The starting design is an 83-residue minibinder against a polymerase nucleotidyl transferase domain-containing protein from Pseudomonadota.

Target: MTNRSDHTSPTKPGVIDVDRIARDIINATVAAVAPERIVLFGSRARGDAGPDSDLDLLVVSRDSFTPQRTRQGELRRIRQALRAFRLPVDVLLYSSDEIDAWRQSPNHVIARSLREGITVYERS

Starting design: MKRRRRRSKELVIWVKDKDGKIHAEFMLYERLDGIRIGLPLAHMTLTPEQLKKFVKKYGLKLVKVEIVDGVTYYTYYKPLKEE

The binder's third strand and the loop before it pair, backbone to backbone, with target V89 and V91. Nearby side chains rest against target helix residues L75, R79 and L82, while binder W14, E25 and Y73 cover a second patch, from target W102 to V109.

All structures and binding effects here are computed, not measured. Each binder mutant is compared with the parent sequence, the best design so far, and its mutations carry forward only if it is predicted to do better.

## Mutant 1

Q: W14 contacts target N107, H108 and V109, and E25 contacts target W102 and H108. What does W14R+E25Y do?

A: Predicted affinity falls sharply, and no reliable binding arrangement emerges. Both mutations probably disturb the same patch, but their effects cannot be separated.

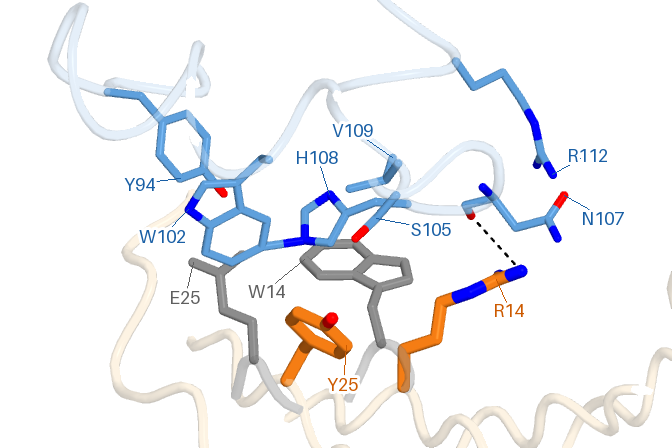
W14R and E25Y near target W102, N107 and H108, with old side chains gray, new ones orange and target residues blue. Dashes in these pictures mark polar contacts in a single prediction; a bond that most other predictions lack is treated as absent in the text.

## Mutant 2

Q: M27 touches target Y94, I37 meets target L75 and R79, and P40 meets target R71 and Y94. How does M27Y+I37M+P40Y fare?

A: It is expected to be a much weaker binder and cannot be placed with confidence. Two new aromatic rings may crowd target Y94.

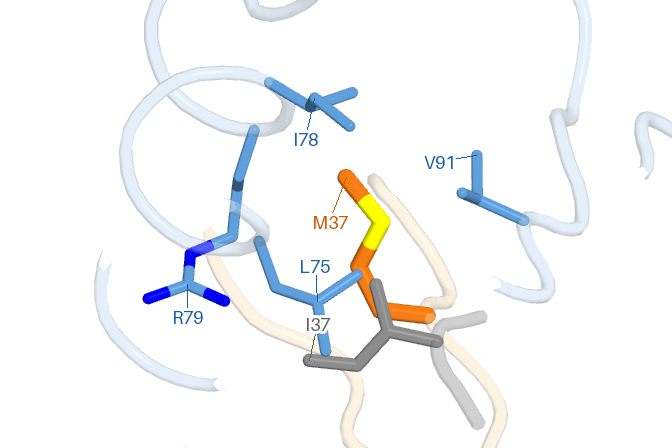
I37M beside target L75, R79 and V91.

## Mutant 3

Q: A24 grazes target W102, E25 hydrogen-bonds to target H108, and L32 and I35 lie against target R79. What follows from A24R+E25R+L32N+I35F?

A: The predicted effect is strongly negative, leaving the binder's position uncertain. Charge reversal at position 25 is one plausible cause.

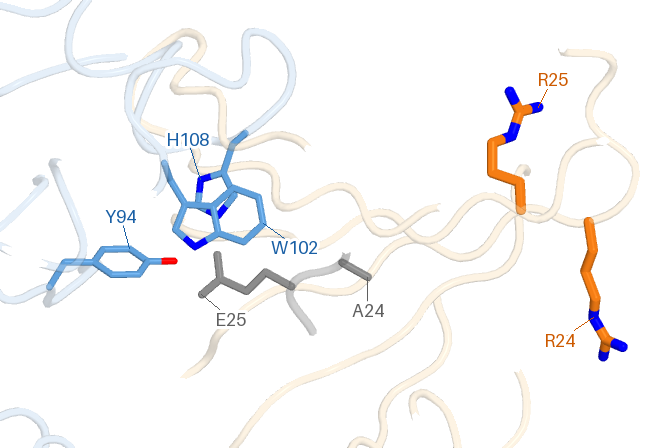
A24R and E25R, overlaid on the parent's pose, near target Y94, W102 and H108.

## Mutant 4

Q: K2 has no lasting contact, L32 touches target R79, and H43 touches target W102. What does K2A+L32R+H43D do?

A: Predicted affinity rises, making this the parent sequence. D43 gains a hydrogen bond to target W102, whose ring NH suits a carboxylate. That may outweigh placing R32 beside the similarly charged target R79, which loses its salt bridge to binder E30.

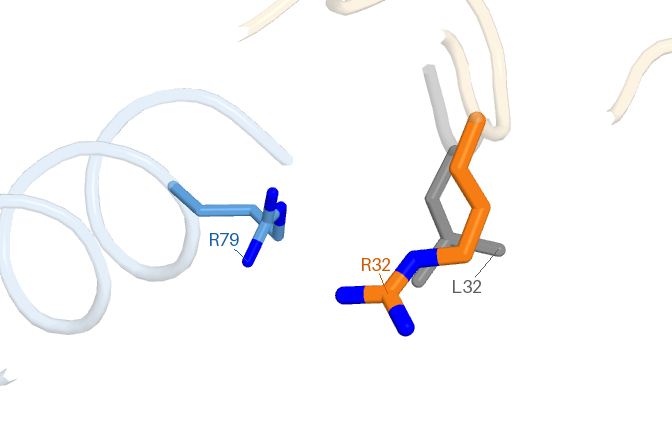
L32R beside target R79.

## Mutant 5

Q: R7 has no stable partner, and K16 only brushes target S105. How does R7N+K16R fare?

A: It is expected to help and is carried forward. R16 hydrogen-bonds to target S105, perhaps through arginine's longer reach. Binder R5 also gains a hydrogen bond to the target D52 backbone and a salt bridge to target D54, so either mutation could contribute.

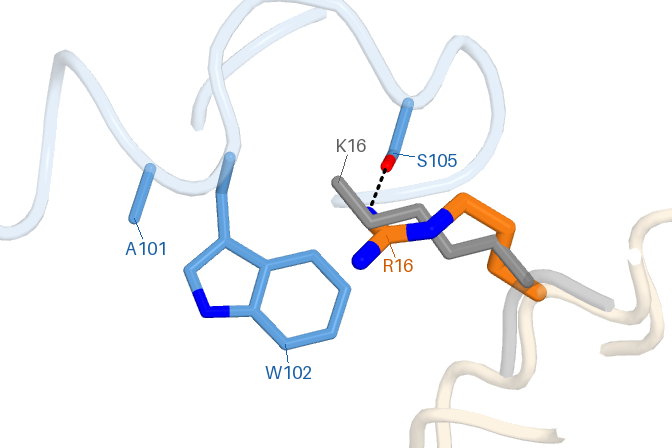
K16R near target A101, W102 and S105.

## Mutant 6

Q: I37 contacts target L75 and V91, V68 skims target P106, and Q50 and P79 lack persistent contacts. What about I37L+Q50E+V68K+P79L?

A: The predicted effect is positive, and all four are kept. L37 adds contact with target R79, while the other three gain none. Leucine's shape may fit the helix better, though it is not tested alone.

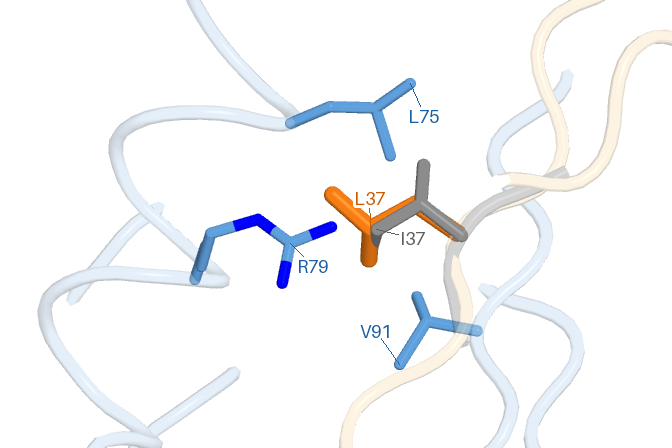
I37L among target L75, R79 and V91.

## Mutant 7

Q: W14 hydrogen-bonds to the target N107 backbone and lies against target H108 and V109. What does W14T do?

A: This one mutation is expected to hurt badly, and no dependable complex is found. Threonine is probably too small to replace the indole's broad surface and hydrogen bond.

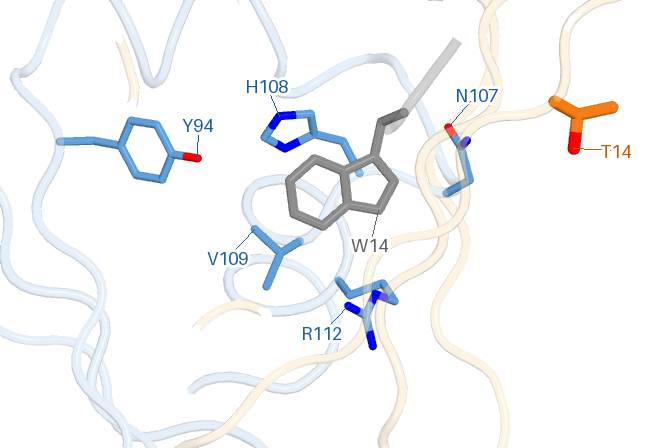
W14T, overlaid on the parent's pose, near target N107, H108 and V109.

## Mutant 8

Q: R36 pairs with the target strand and forms a salt bridge to target D90, while D43 hydrogen-bonds to target W102. How does R36Q+D43S compare?

A: Predicted affinity is about unchanged, so the parent sequence stays. Q36 loses the salt bridge but keeps the backbone pairing, and S43 hardly reaches target W102. Neither lost bond appears essential here.

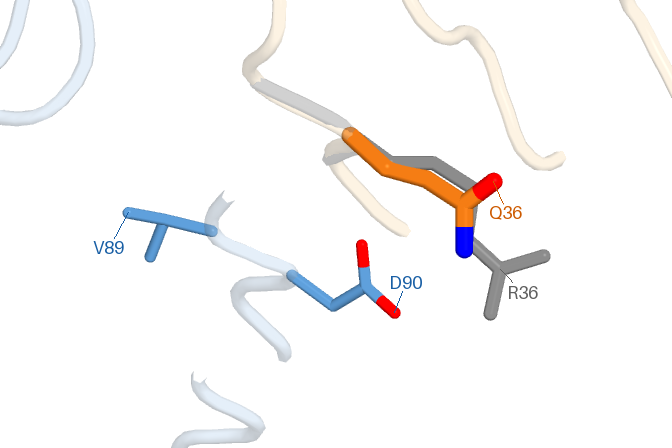
R36Q beside target V89 and D90.

## Mutant 9

Q: I13, on the first strand, makes no consistent target contact. What does I13L do?

A: The mutant is expected to be a stronger binder and becomes the parent sequence. L13 still lacks a partner, but binder R16 gains contact with target W102 as binder M27 leaves target Y94. The effect may be indirect, since the contacts do not clearly explain it.

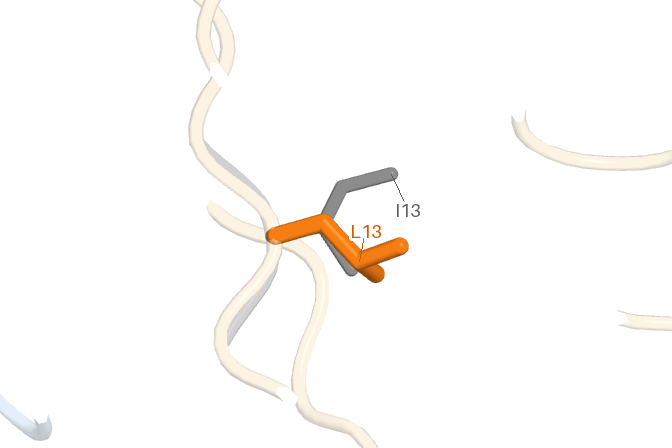
I13L, with no target residue close enough to draw.

## Mutant 10

Q: R32 and I35 both make backbone hydrogen bonds to target R79, and I35 touches target L82. What follows from R32K+I35M?

A: The predicted effect is neutral, and neither is kept. Both bonds disappear, but M35 rests against target R79 and L82, and binder R31 gains a salt bridge to target D90, possibly compensating.

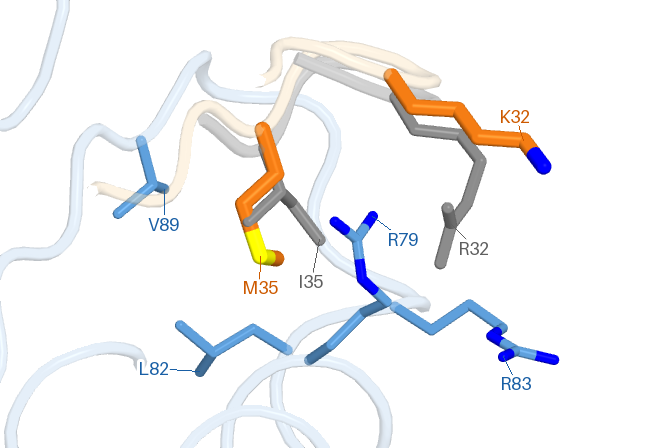
R32K and I35M near target R79 and L82.

## Mutant 11

Q: E25 hydrogen-bonds to target Y94 and H108, and the R32 backbone to target R79. How does E25D+R32L fare?

A: Predicted affinity falls. D25 bonds to target N107 and the H108 backbone, abandoning target Y94 and W102. L32 touches target R79 without the hydrogen bond. Aspartate may be too short for this patch, although both mutations could matter.

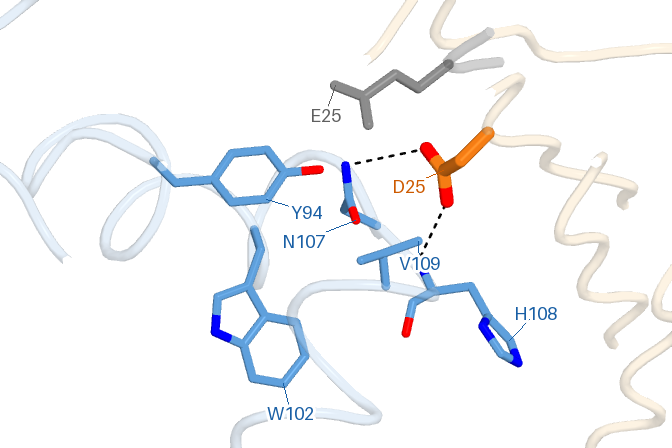
E25D near target Y94, W102, N107 and H108.

## Mutant 12

Q: A2 grazes target R86, R32 and L37 contact target R79, and D43 bonds to target W102. What does A2K+R32D+L37I+D43S do?

A: It is expected to hurt greatly. The binder shifts, these contacts fade, and binder W14 loses its bond to target N107. Since I37 and S43 are tolerated elsewhere, D32 or the combination may be responsible, despite aspartate's charge complementing target R79.

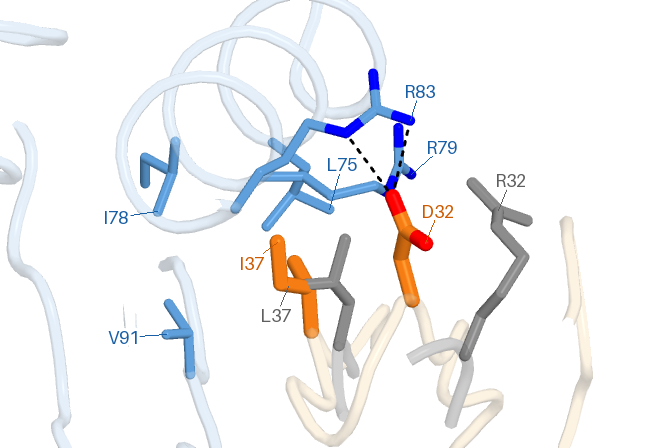
R32D and L37I near target L75, R79 and R83.

## Mutant 13

Q: A24 brushes target W102 and D43 bonds to it, P40 meets target R71 and Y94, and Y73 covers target S105 to N107. What about A24D+P40A+D43L+Y73H?

A: Predicted affinity falls steeply, with no trustworthy placement. Smaller side chains at 40 and 73 may give up useful packing, but no single cause is isolated.

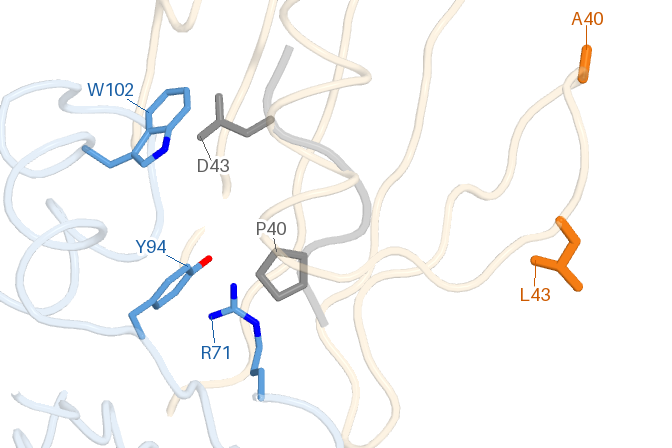
P40A and D43L, overlaid on the parent's pose, near target R71, Y94 and W102.

## Mutant 14

Q: R16 contacts target W102 and S105, D33 forms a salt bridge to target R83, and L37 meets target L75, R79 and V91. How does R16Y+D33Y+L37Y fare?

A: A much weaker binder is expected. In a shifted complex, Y16 meets target N107 and H108, while Y33 and Y37 contact target R79. Binder W14 loses target N107, suggesting that the added bulk displaces an anchor.

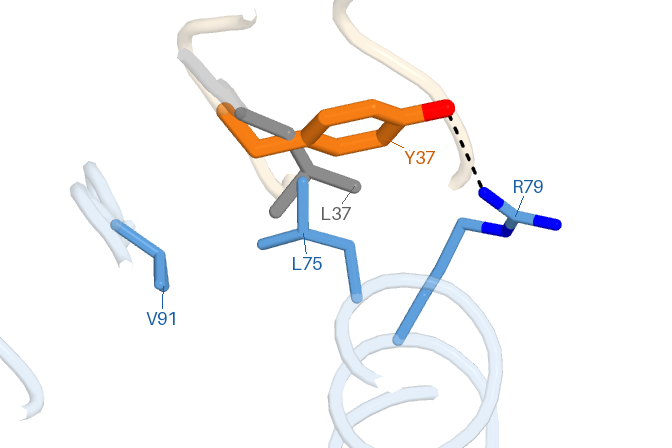
L37Y among target L75, R79 and V91.

## Mutant 15

Q: E25 spans target Y94, W102 and H108, and L37 touches target L75, R79 and V91. What does E25Y+L37I do?

A: The predicted effect is strongly negative. Y25 lies against target H108 and I110 without glutamate's hydrogen bonds, and I37 loses target V91. Binder W14 separates from target N107 and H108, probably crowded out by the tyrosine.

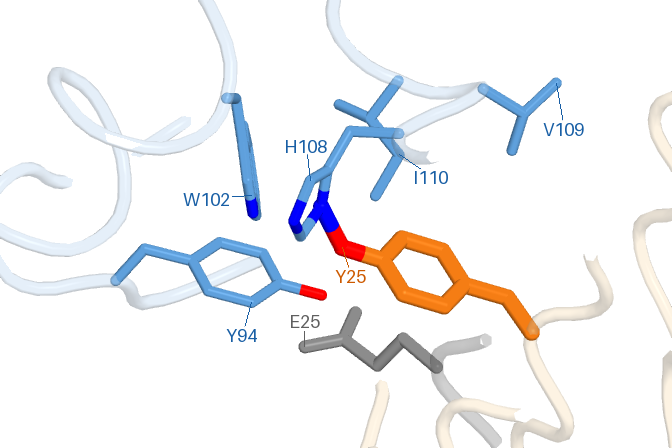
E25Y near target Y94, W102, H108 and I110.

## Mutant 16

Q: A24 makes only glancing contact with target W102. What follows from A24L?

A: Predicted affinity holds roughly level, so alanine stays. L24 also just skims target W102, although binder D43 gains packing there. Position 24 seems peripheral.

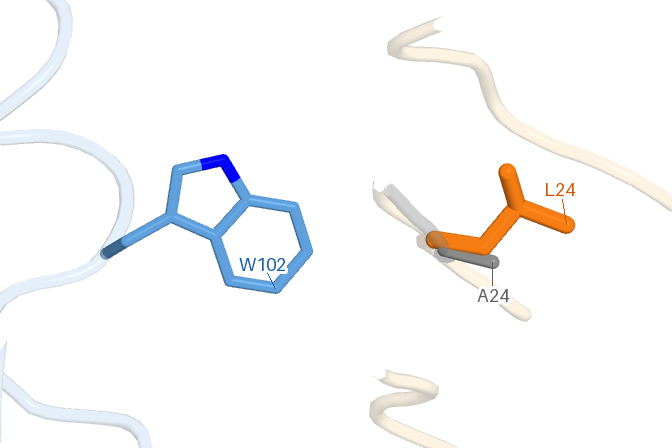
A24L beside target W102.

## Mutant 17

Q: R31 forms a salt bridge to target D54, while the R32 and Y74 backbones bond to target R79 and N107, respectively. How does R31L+R32I+Y74R compare?

A: Little change in binding is expected, and the parent sequence stands. L31 loses the bridge, but both backbone bonds survive. A new salt bridge from binder R5 to target D90 may offset the loss.

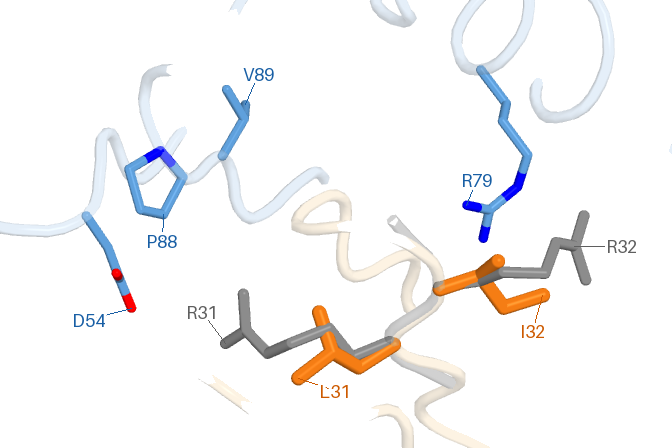
R31L and R32I near target D54 and R79.

## Mutant 18

Q: R3 grazes target R86, W14 covers target N107 to V109, R36 runs along target V89 to V91, and E66 brushes target P106 and N107. What does R3F+W14Q+R36V+E66V do?

A: Predicted affinity falls a long way, and no convincing complex emerges. Losing tryptophan is the likeliest cause given W14T, though the other mutations may contribute.

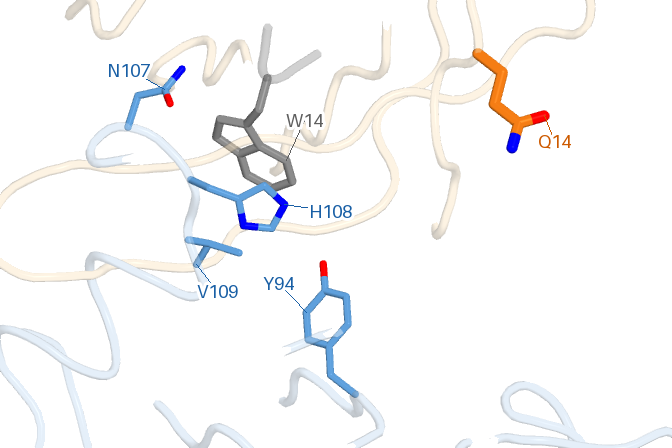
W14Q, overlaid on the parent's pose, near target N107, H108 and V109.

## The resulting design

The best design is mutant 9, which carries K2A+R7N+I13L+K16R+L32R+I37L+H43D+Q50E+V68K+P79L and is expected to be a much stronger binder than the start.

Final sequence: MARRRRNSKELVLWVRDKDGKIHAEFMLYERRDGIRLGLPLADMTLTPEELKKFVKKYGLKLVKVEIKDGVTYYTYYKLLKEE

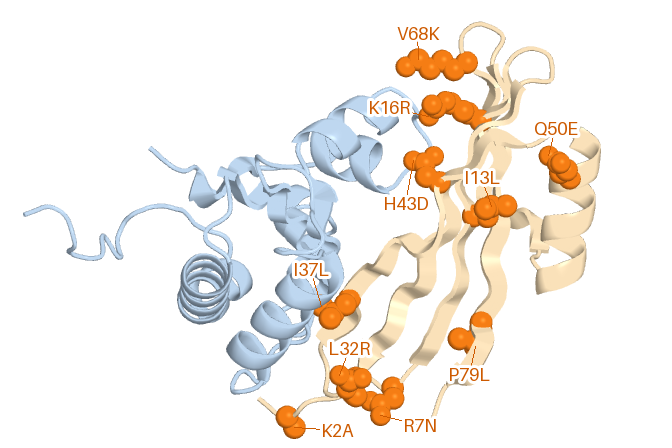
The final complex, with the target pale blue, the binder pale orange and side chains that differ from the start as orange spheres.

## What this target wants

The predictions favor a binder that pairs its backbone at G34, R36 and G38 with target V89 and V91 while holding the patch around target N107. Tryptophan at binder position 14 is the clearest side-chain requirement. Glutamate at 25 also appears important, reaching target Y94 and H108, although it is never changed alone.

Mutants with several changes suggest a preference for leucine at binder position 37, against the target helix, and arginine at 16, near target S105. Leucine at 13 is predicted to help without a direct contact. Binder P40 and Y73 supply packing that seems worth keeping, whereas positions 24, 31, 32, 35, 36, 43 and 74 each accept some substitutions.

The predictions argue against replacing W14, shortening or enlarging E25, and adding several aromatic rings to the interface at once. New contacts elsewhere do not rescue any modelled complex in which binder W14 loses its hold on target N107.